The target was the DUF488 domain-containing protein from Candidatus Bipolaricaulota, possibly represented by a single domain.

Target sequence: MALRQTYLSMKSKLPPGAETVLVMRGRGNDDLAPAEELFHEFSELKGEFVPGCGYPSAIHYAWEKSDYERRFRSQIRANPRALARLKELADRATTRDIFLICYEGEDKPCHRHLLLEIAQEEFGAIVDPRPFRPAGDPNSP

Starting minibinder sequence: QHHHLFRRRADLSPREQEADRELEQVLLRNGYDEEIVAAATRRILGVSAKTAYRYVDYLRLRVPQ

Modelled complex:
Amino acid sequence: MALRQTYLSMKSKLPPGAETVLVMRGRGNDDLAPAEELFHEFSELKGEFVPGCGYPSAIHYAWEKSDYERRFRSQIRANPRALARLKELADRATTRDIFLICYEGEDKPCHRHLLLEIAQEEFGAIVDPRPFRPAGDPNSP
Amino acid sequence: QHHHLFRRRADLSPREQEADRELEQVLLRNGYDEEIVAAATRRILGVSAKTAYRYVDYLRLRVPQ
Repeated sequence: MALRQTYLSMKSKLPPGAETVLVMRGRGNDDLAPAEELFHEFSELKGEFVPGCGYPSAIHYAWEKSDYERRFRSQIRANPRALARLKELADRATTRDIFLICYEGEDKPCHRHLLLEIAQEEFGAIVDPRPFRPAGDPNSP
Repeated sequence: QHHHLFRRRADLSPREQEADRELEQVLLRNGYDEEIVAAATRRILGVSAKTAYRYVDYLRLRVPQ
């Protein structure tokens, strides 16, 4: 049992009884989503992306140019409500798999991965960051 | 100029309502993938990349999963 991650289009393939937590803005867990300033700057930067500029996608470009990883980690660690929510999830993940979910697939950076790292670092959470693979997937061990 | 696109569908022109309906379906069919939806938004609405990404953000917030 662990705190885990996946993305929205994989949600329907999760096993019965898996707990899901939507961590994108506007879905009930906004303390675990990027704050408005970072969110809007990230959105603006995606619109400035030019294919061929040396980044694989608009998301990779905006992630790097906004300094997203540092800013998001700082946001979470400075917010007692976010830390309390992560601790609650970490404690519950000892008895069930809990999947943090946002939109981006496994090939793009996403704040859900940072949340797993923070939960482990701050609360000793048992985390499993590996991509979820449905039963019968030939790449599943 | 494109500020009106972020209003309720019923408040848009009939052409804009049809485009919004189509883009919602593109969003749902493609697992809320922003690159696909932004490209479709640019094609269907004729807007800039910046406006298209803002519209995807708007659709993602508006459309339940």

All structures and binding effects described here were computed, and experiments might show otherwise.

In trial 1, the p.Glu35Arg/p.Val63Thr swaps reduced predicted affinity relative to the starting design, which served as the reference. Binder Glu35 in helix 3 had grazed target Ser57, Ala58 and Ile59, whereas arginine made no stable contact. In the binder's C-terminal loop, Thr63 lost the backbone hydrogen bond that Val63 had made to target Arg27. The pose also shifted, rearranging the contacts of binder Tyr32, and neither swap could be singled out.

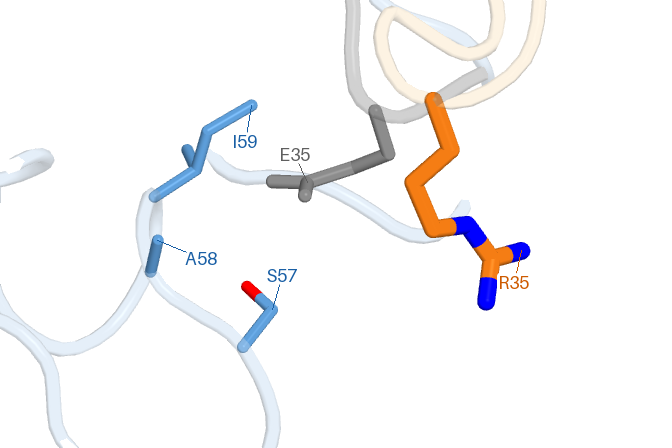
The p.Glu35Arg swap near target Ser57, Ala58 and Ile59, with the old side chain in gray, the new one in orange and target residues in blue. Here and below, any dashes link polar atoms that lie close in one sampled model; the text follows the consensus of the predictions, so the two can differ.

In trial 2, the predicted effect of p.Tyr32Arg was to reduce binding sharply. Tyr32, in a binder loop, had packed against target Leu8 and Tyr103, and with arginine the complex could not be modelled reliably. A flexible, charged side chain was probably a poor substitute for an aromatic ring on this hydrophobic patch.

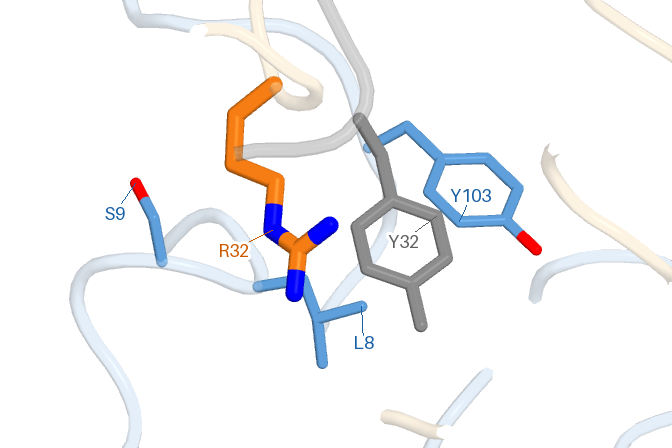
The p.Tyr32Arg swap beside target Leu8, Ser9 and Tyr103.

In trial 3, with p.Arg29Asp in place, the binder was predicted to bind about as before. Neither side chain at this helix 2 position made lasting contact with the target, which probably explained why the charge reversal was tolerated. The reference was unchanged.

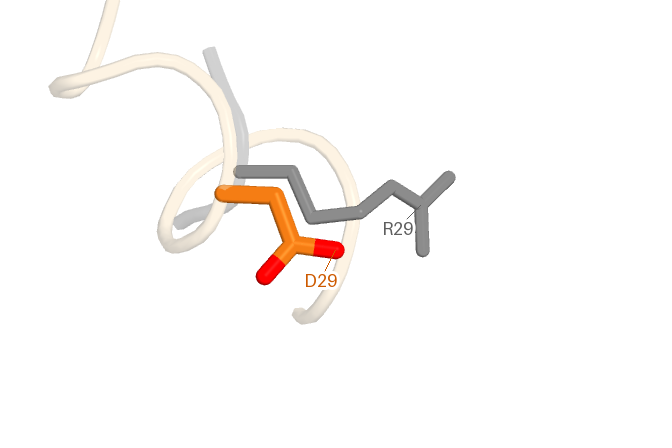
The p.Arg29Asp swap, with no target residue near enough to be drawn.

Trial 4 indicated that, were the binder to take on p.Asp57Pro, the predicted result would be a large loss of binding. Binder Asp57 in helix 4 had packed on target Phe39, hydrogen-bonded to Ser43 and formed a salt bridge with Lys46. The variant had no dependable pose. Proline could supply neither polar interaction and, lacking a backbone amide hydrogen, may also have distorted the helix.

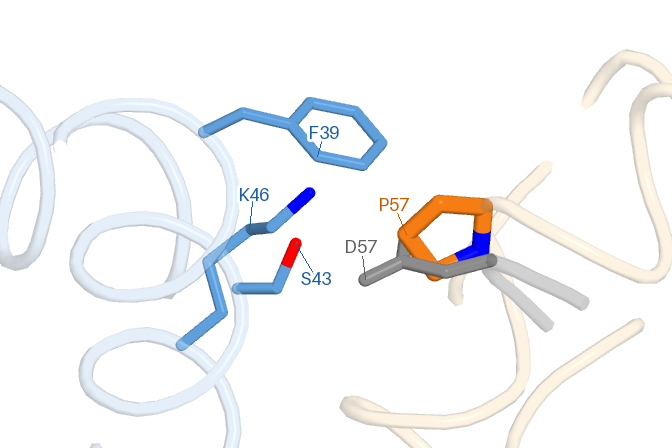
The p.Asp57Pro swap beside target Phe39, Ser43 and Lys46.

In trial 5, the predicted affinity conferred by p.Tyr53Glu fell far below that of the reference. Binder Tyr53 in helix 4 had lain against target Lys46, Gly47 and Ala58, and the glutamate variant could not be placed with confidence. Glycine leaves the target's backbone exposed, a surface likely better covered by a flat ring than by a carboxylate.

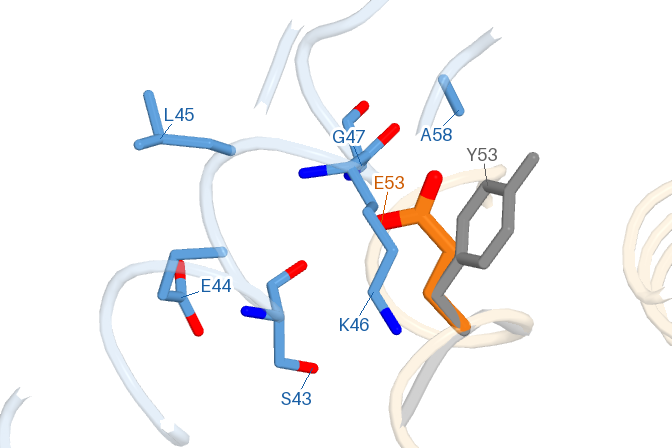
The p.Tyr53Glu variant laid onto the earlier design's pose, near target Lys46, Gly47 and Ala58.

In trial 6, when p.Glu34Lys/p.Lys50Arg was introduced, predicted binding went down steeply. Binder Glu34 in helix 3 had formed a salt bridge with target Lys46 and packed on Ile59, while binder Lys50 in helix 4 had rested on target Gly47. No reliable pose remained. A lysine facing target Lys46 plausibly turned attraction into repulsion, although the two swaps were not separated.

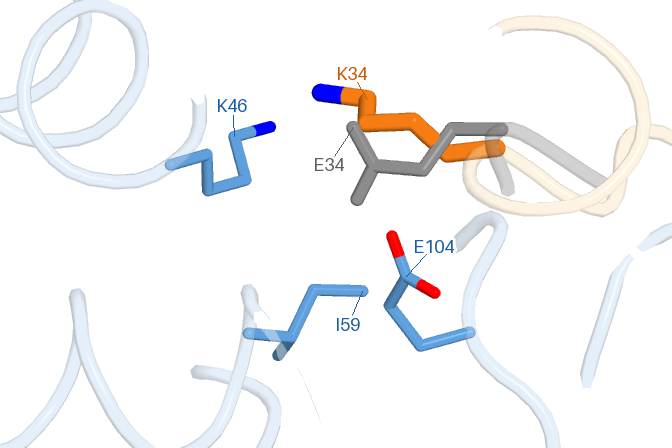
The p.Glu34Lys swap near target Lys46, Ile59 and Glu104.

In trial 7, the p.Glu35Asp/p.Arg60Asn swaps greatly reduced predicted affinity. Binder Glu35 had been marginal to the interface, but Arg60 in helix 4 had made backbone hydrogen bonds with target Arg27 and Tyr103, packed on Tyr103 and paired with Glu104. The variant's placement was uncertain. A short, neutral asparagine would be expected to lose the ion pair and some packing, though Asp35 may also have contributed.

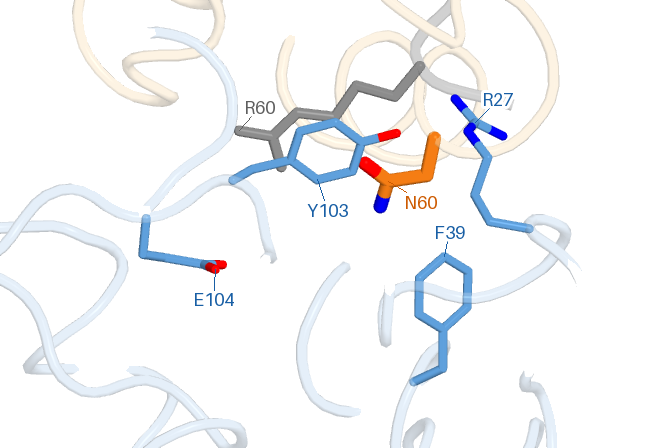
The p.Arg60Asn swap among target Arg27, Phe39, Tyr103 and Glu104.

In trial 8, the effect of p.Gly31Asn/p.Ile36Val/p.Arg54Leu was to improve predicted binding. In the binder loop, Asn31 packed on target Ser9, which glycine had only brushed. In helix 4, Leu54 packed on target His40, whereas arginine had lightly touched Ser43 and Glu44. Binder position 36 in helix 3 had no stable target contact before or after. The added packing may have outweighed losses elsewhere, including the salt bridge from binder Asp57 to target Lys46. No swap could be credited individually, and all three entered the new reference.

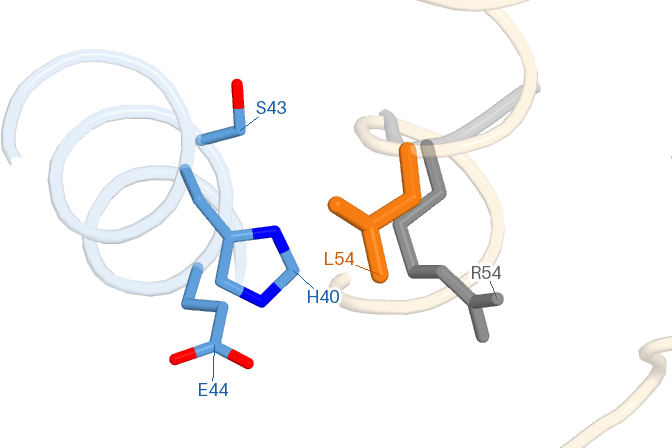
The p.Arg54Leu swap beside target His40, Ser43 and Glu44.

In trial 9, once p.Val63Asp was introduced, the binder was predicted to bind more loosely. Binder Asp63 only grazed target Arg27, losing the backbone hydrogen bond without forming a salt bridge, and binder Gln65 lost its hydrogen bond and packing with the same arginine. The loop's hold on target Arg27 thus seemed to depend more on its shape than on opposite charge.

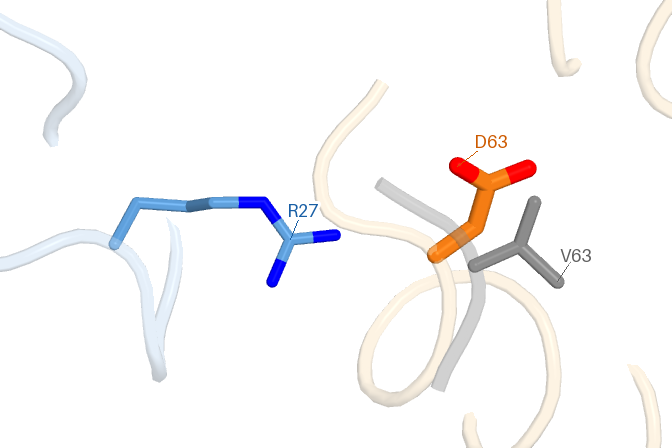
The p.Val63Asp swap beside target Arg27.

Trial 10 showed that adopting p.Asp57Glu/p.Pro64Ala would bring a predicted loss of binding. The longer binder Glu57 still packed on target Phe39 and reached Lys46 for a salt bridge, but gave up the hydrogen bond to Ser43. Binder Ala64 packed on target Arg27 more closely than proline had, yet binder Arg60 and Val63 lost their backbone hydrogen bonds to it. Either the longer acid or a more flexible loop could have been responsible.

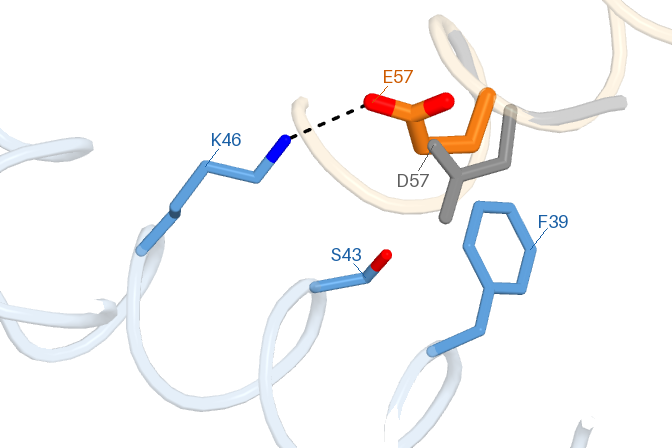
The p.Asp57Glu swap beside target Phe39, Ser43 and Lys46.

In trial 11, the predicted affinity conferred by p.Arg29Asp roughly equalled that of the updated reference. Binder position 29 again made no stable target contact with either side chain, and the swap was not retained.

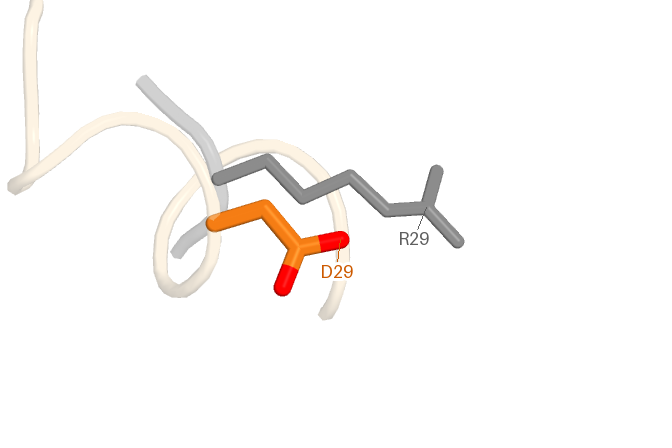
The p.Arg29Asp swap, without any target residue in drawing range.

In trial 12, with p.Glu34Arg/p.Glu35Asn/p.Leu61Val, predicted binding went down markedly. Binder Glu34 had paired with target Lys46, Glu35 had skimmed target Ala58 and Ile59, and Leu61 in helix 4 had packed on target Arg25. The variant yielded no trustworthy pose. As in trial 6, a positive charge replaced the acid facing target Lys46, but the accompanying swaps left the cause unresolved.

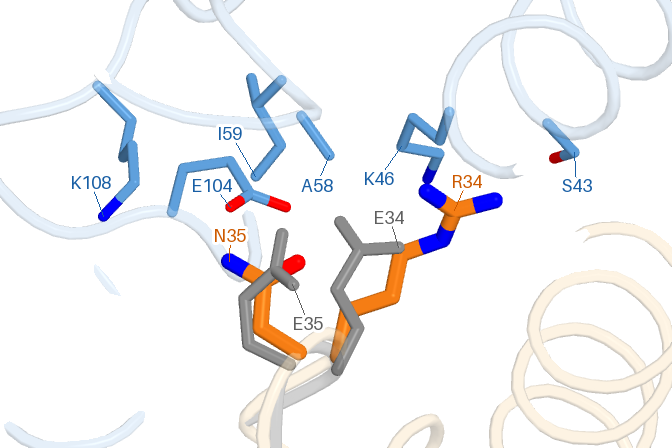
The p.Glu34Arg/p.Glu35Asn swaps laid onto the earlier design's pose, near target Lys46, Ala58, Ile59 and Glu104.

In trial 13, the p.Glu34Asp swap enhanced predicted affinity. Binder Asp34 kept the salt bridge with target Lys46 and the packing on Ile59, and remained near the like-charged Glu104, but no longer packed on Lys46. Binder Arg60 regained a backbone hydrogen bond with target Tyr103 that had been lost in trial 8. The shorter acid may have let the binder settle better while preserving the ion pair. This variant became the reference.

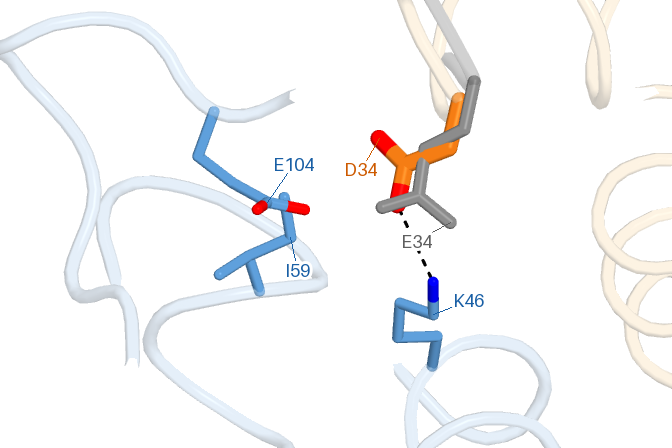
The p.Glu34Asp swap near target Lys46, Ile59 and Glu104.

In trial 14, the predicted effect of p.Glu35Asp/p.Arg60Glu/p.Gln65Met was to reduce binding. Binder Asp35 packed on target Ser57 and hydrogen-bonded to the Ala58 backbone, both barely reached before. Terminal Met65 extended the binder's packing from target Leu8 to Leu22, Met24 and Arg27. Binder Glu60 kept its backbone hydrogen bonds and its packing on target Tyr103, but could not form arginine's salt bridge with Glu104. That loss, along with lost packing by binder Asp57 on target Phe39, may have outweighed the new contacts, though no swap was isolated.

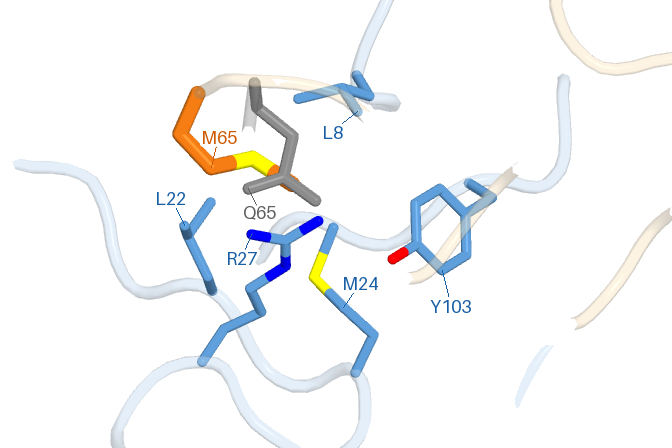
The p.Gln65Met swap among target Leu8, Leu22, Met24, Arg27 and Tyr103.

In trial 15, once p.Tyr53Glu was applied to the current reference, the binder was predicted to bind far more loosely. The binder's ring had covered target Lys46 and Gly47, and its removal again left no credible pose. The swaps adopted since trial 5 had apparently not made this packing dispensable.

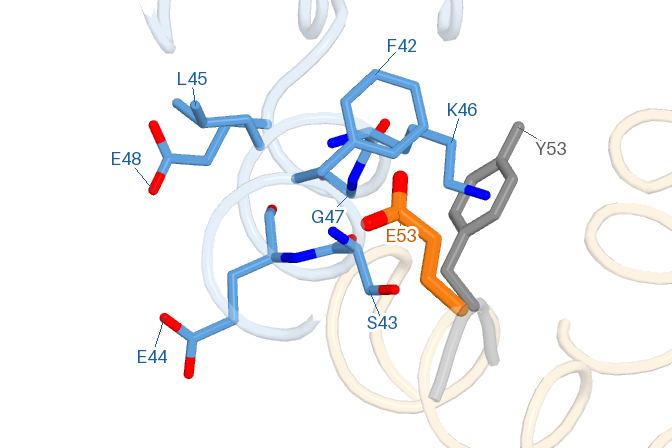
The p.Tyr53Glu variant laid onto the earlier design's pose, beside target Ser43, Lys46, Gly47 and Glu48.

Trial 16 indicated that, were the binder to take on p.Arg29Asp/p.Leu61Ile, predicted binding would improve. Binder Ile61 kept the backbone hydrogen bond to target Arg27 and packed on Phe39, where leucine had packed on Gly26. Binder Asp29 remained without stable target contacts. Because p.Arg29Asp had twice been neutral alone, hydrophobic contact between isoleucine and the aromatic ring was the likelier explanation, although p.Leu61Ile was not tested separately. Both swaps entered the reference.

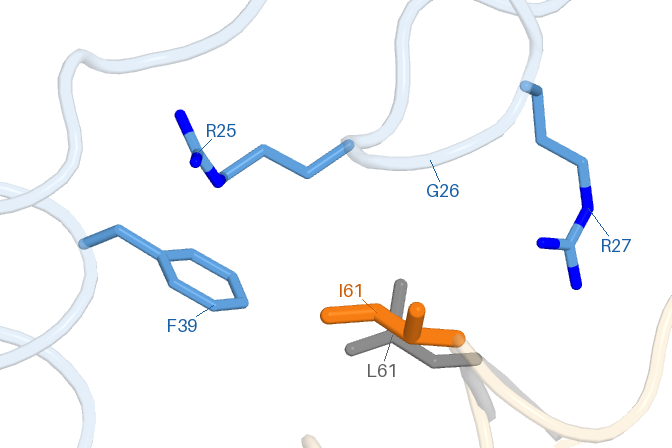
The p.Leu61Ile swap beside target Arg25, Gly26, Arg27 and Phe39.

In trial 17, the predicted affinity conferred by p.Arg60Asp trailed that of the reference by a wide margin. Binder Asp60 preserved the backbone hydrogen bonds with target Arg27 and Tyr103 and the packing on Tyr103, and it removed a positive charge near target Lys46. Binder Gln65 lost its packing on target Leu8, but the contacts did not account for so large a drop. An acid may have been unfavorable near target Glu104, even though arginine no longer formed a salt bridge there in this reference.

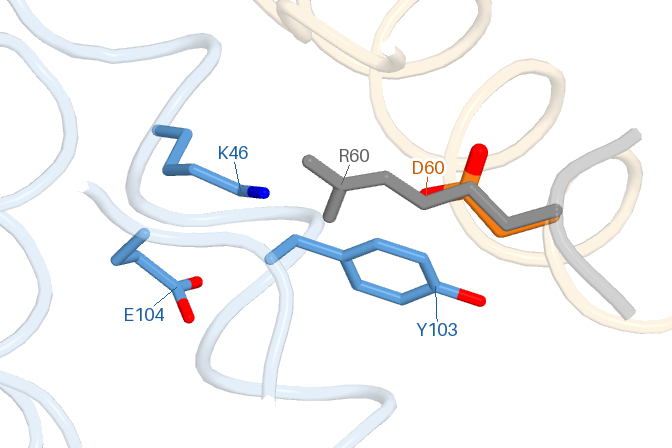
The p.Arg60Asp swap near target Lys46, Tyr103 and Glu104.

The best design overall was that of trial 16, which carried p.Arg29Asp/p.Gly31Asn/p.Glu34Asp/p.Ile36Val/p.Arg54Leu/p.Leu61Ile. Its interface was modelled with confidence, and its predicted binding was far better than that of the starting design.

Final sequence: QHHHLFRRRADLSPREQEADRELEQVLLDNNYDDEVVAAATRRILGVSAKTAYLYVDYLRIRVPQ

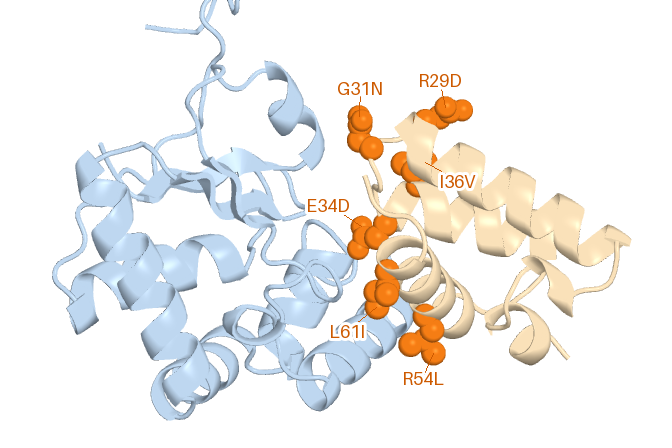
The whole final complex, with the target in pale blue, the binder in pale orange and side chains that differ from the start as orange spheres.

Overall, the predictions favored an interface carried by binder helix 4, the loop after it and positions 31 to 34. They favored aromatic rings at binder position 32, against target Leu8 and Tyr103, and at 53, over target Ser43, Lys46 and Gly47. Short acids suited binder position 34, paired with target Lys46, and 57, hydrogen-bonded to target Ser43. Arginine was preferred at binder position 60, beside target Tyr103, and Val63 preserved a backbone hydrogen bond to target Arg27. Binder Asn31, Leu54 and Ile61 added packing on target Ser9, His40 and Phe39, respectively, although each arrived with other swaps. Binder position 29 tolerated either charge.

The predictions argued against replacing either tyrosine with a charged residue, placing proline at binder position 57, or putting aspartate at 60 or 63. On the evidence of combined swaps, they also disfavored a positive charge at binder position 34 and changes that detached the C-terminal loop from target Arg27.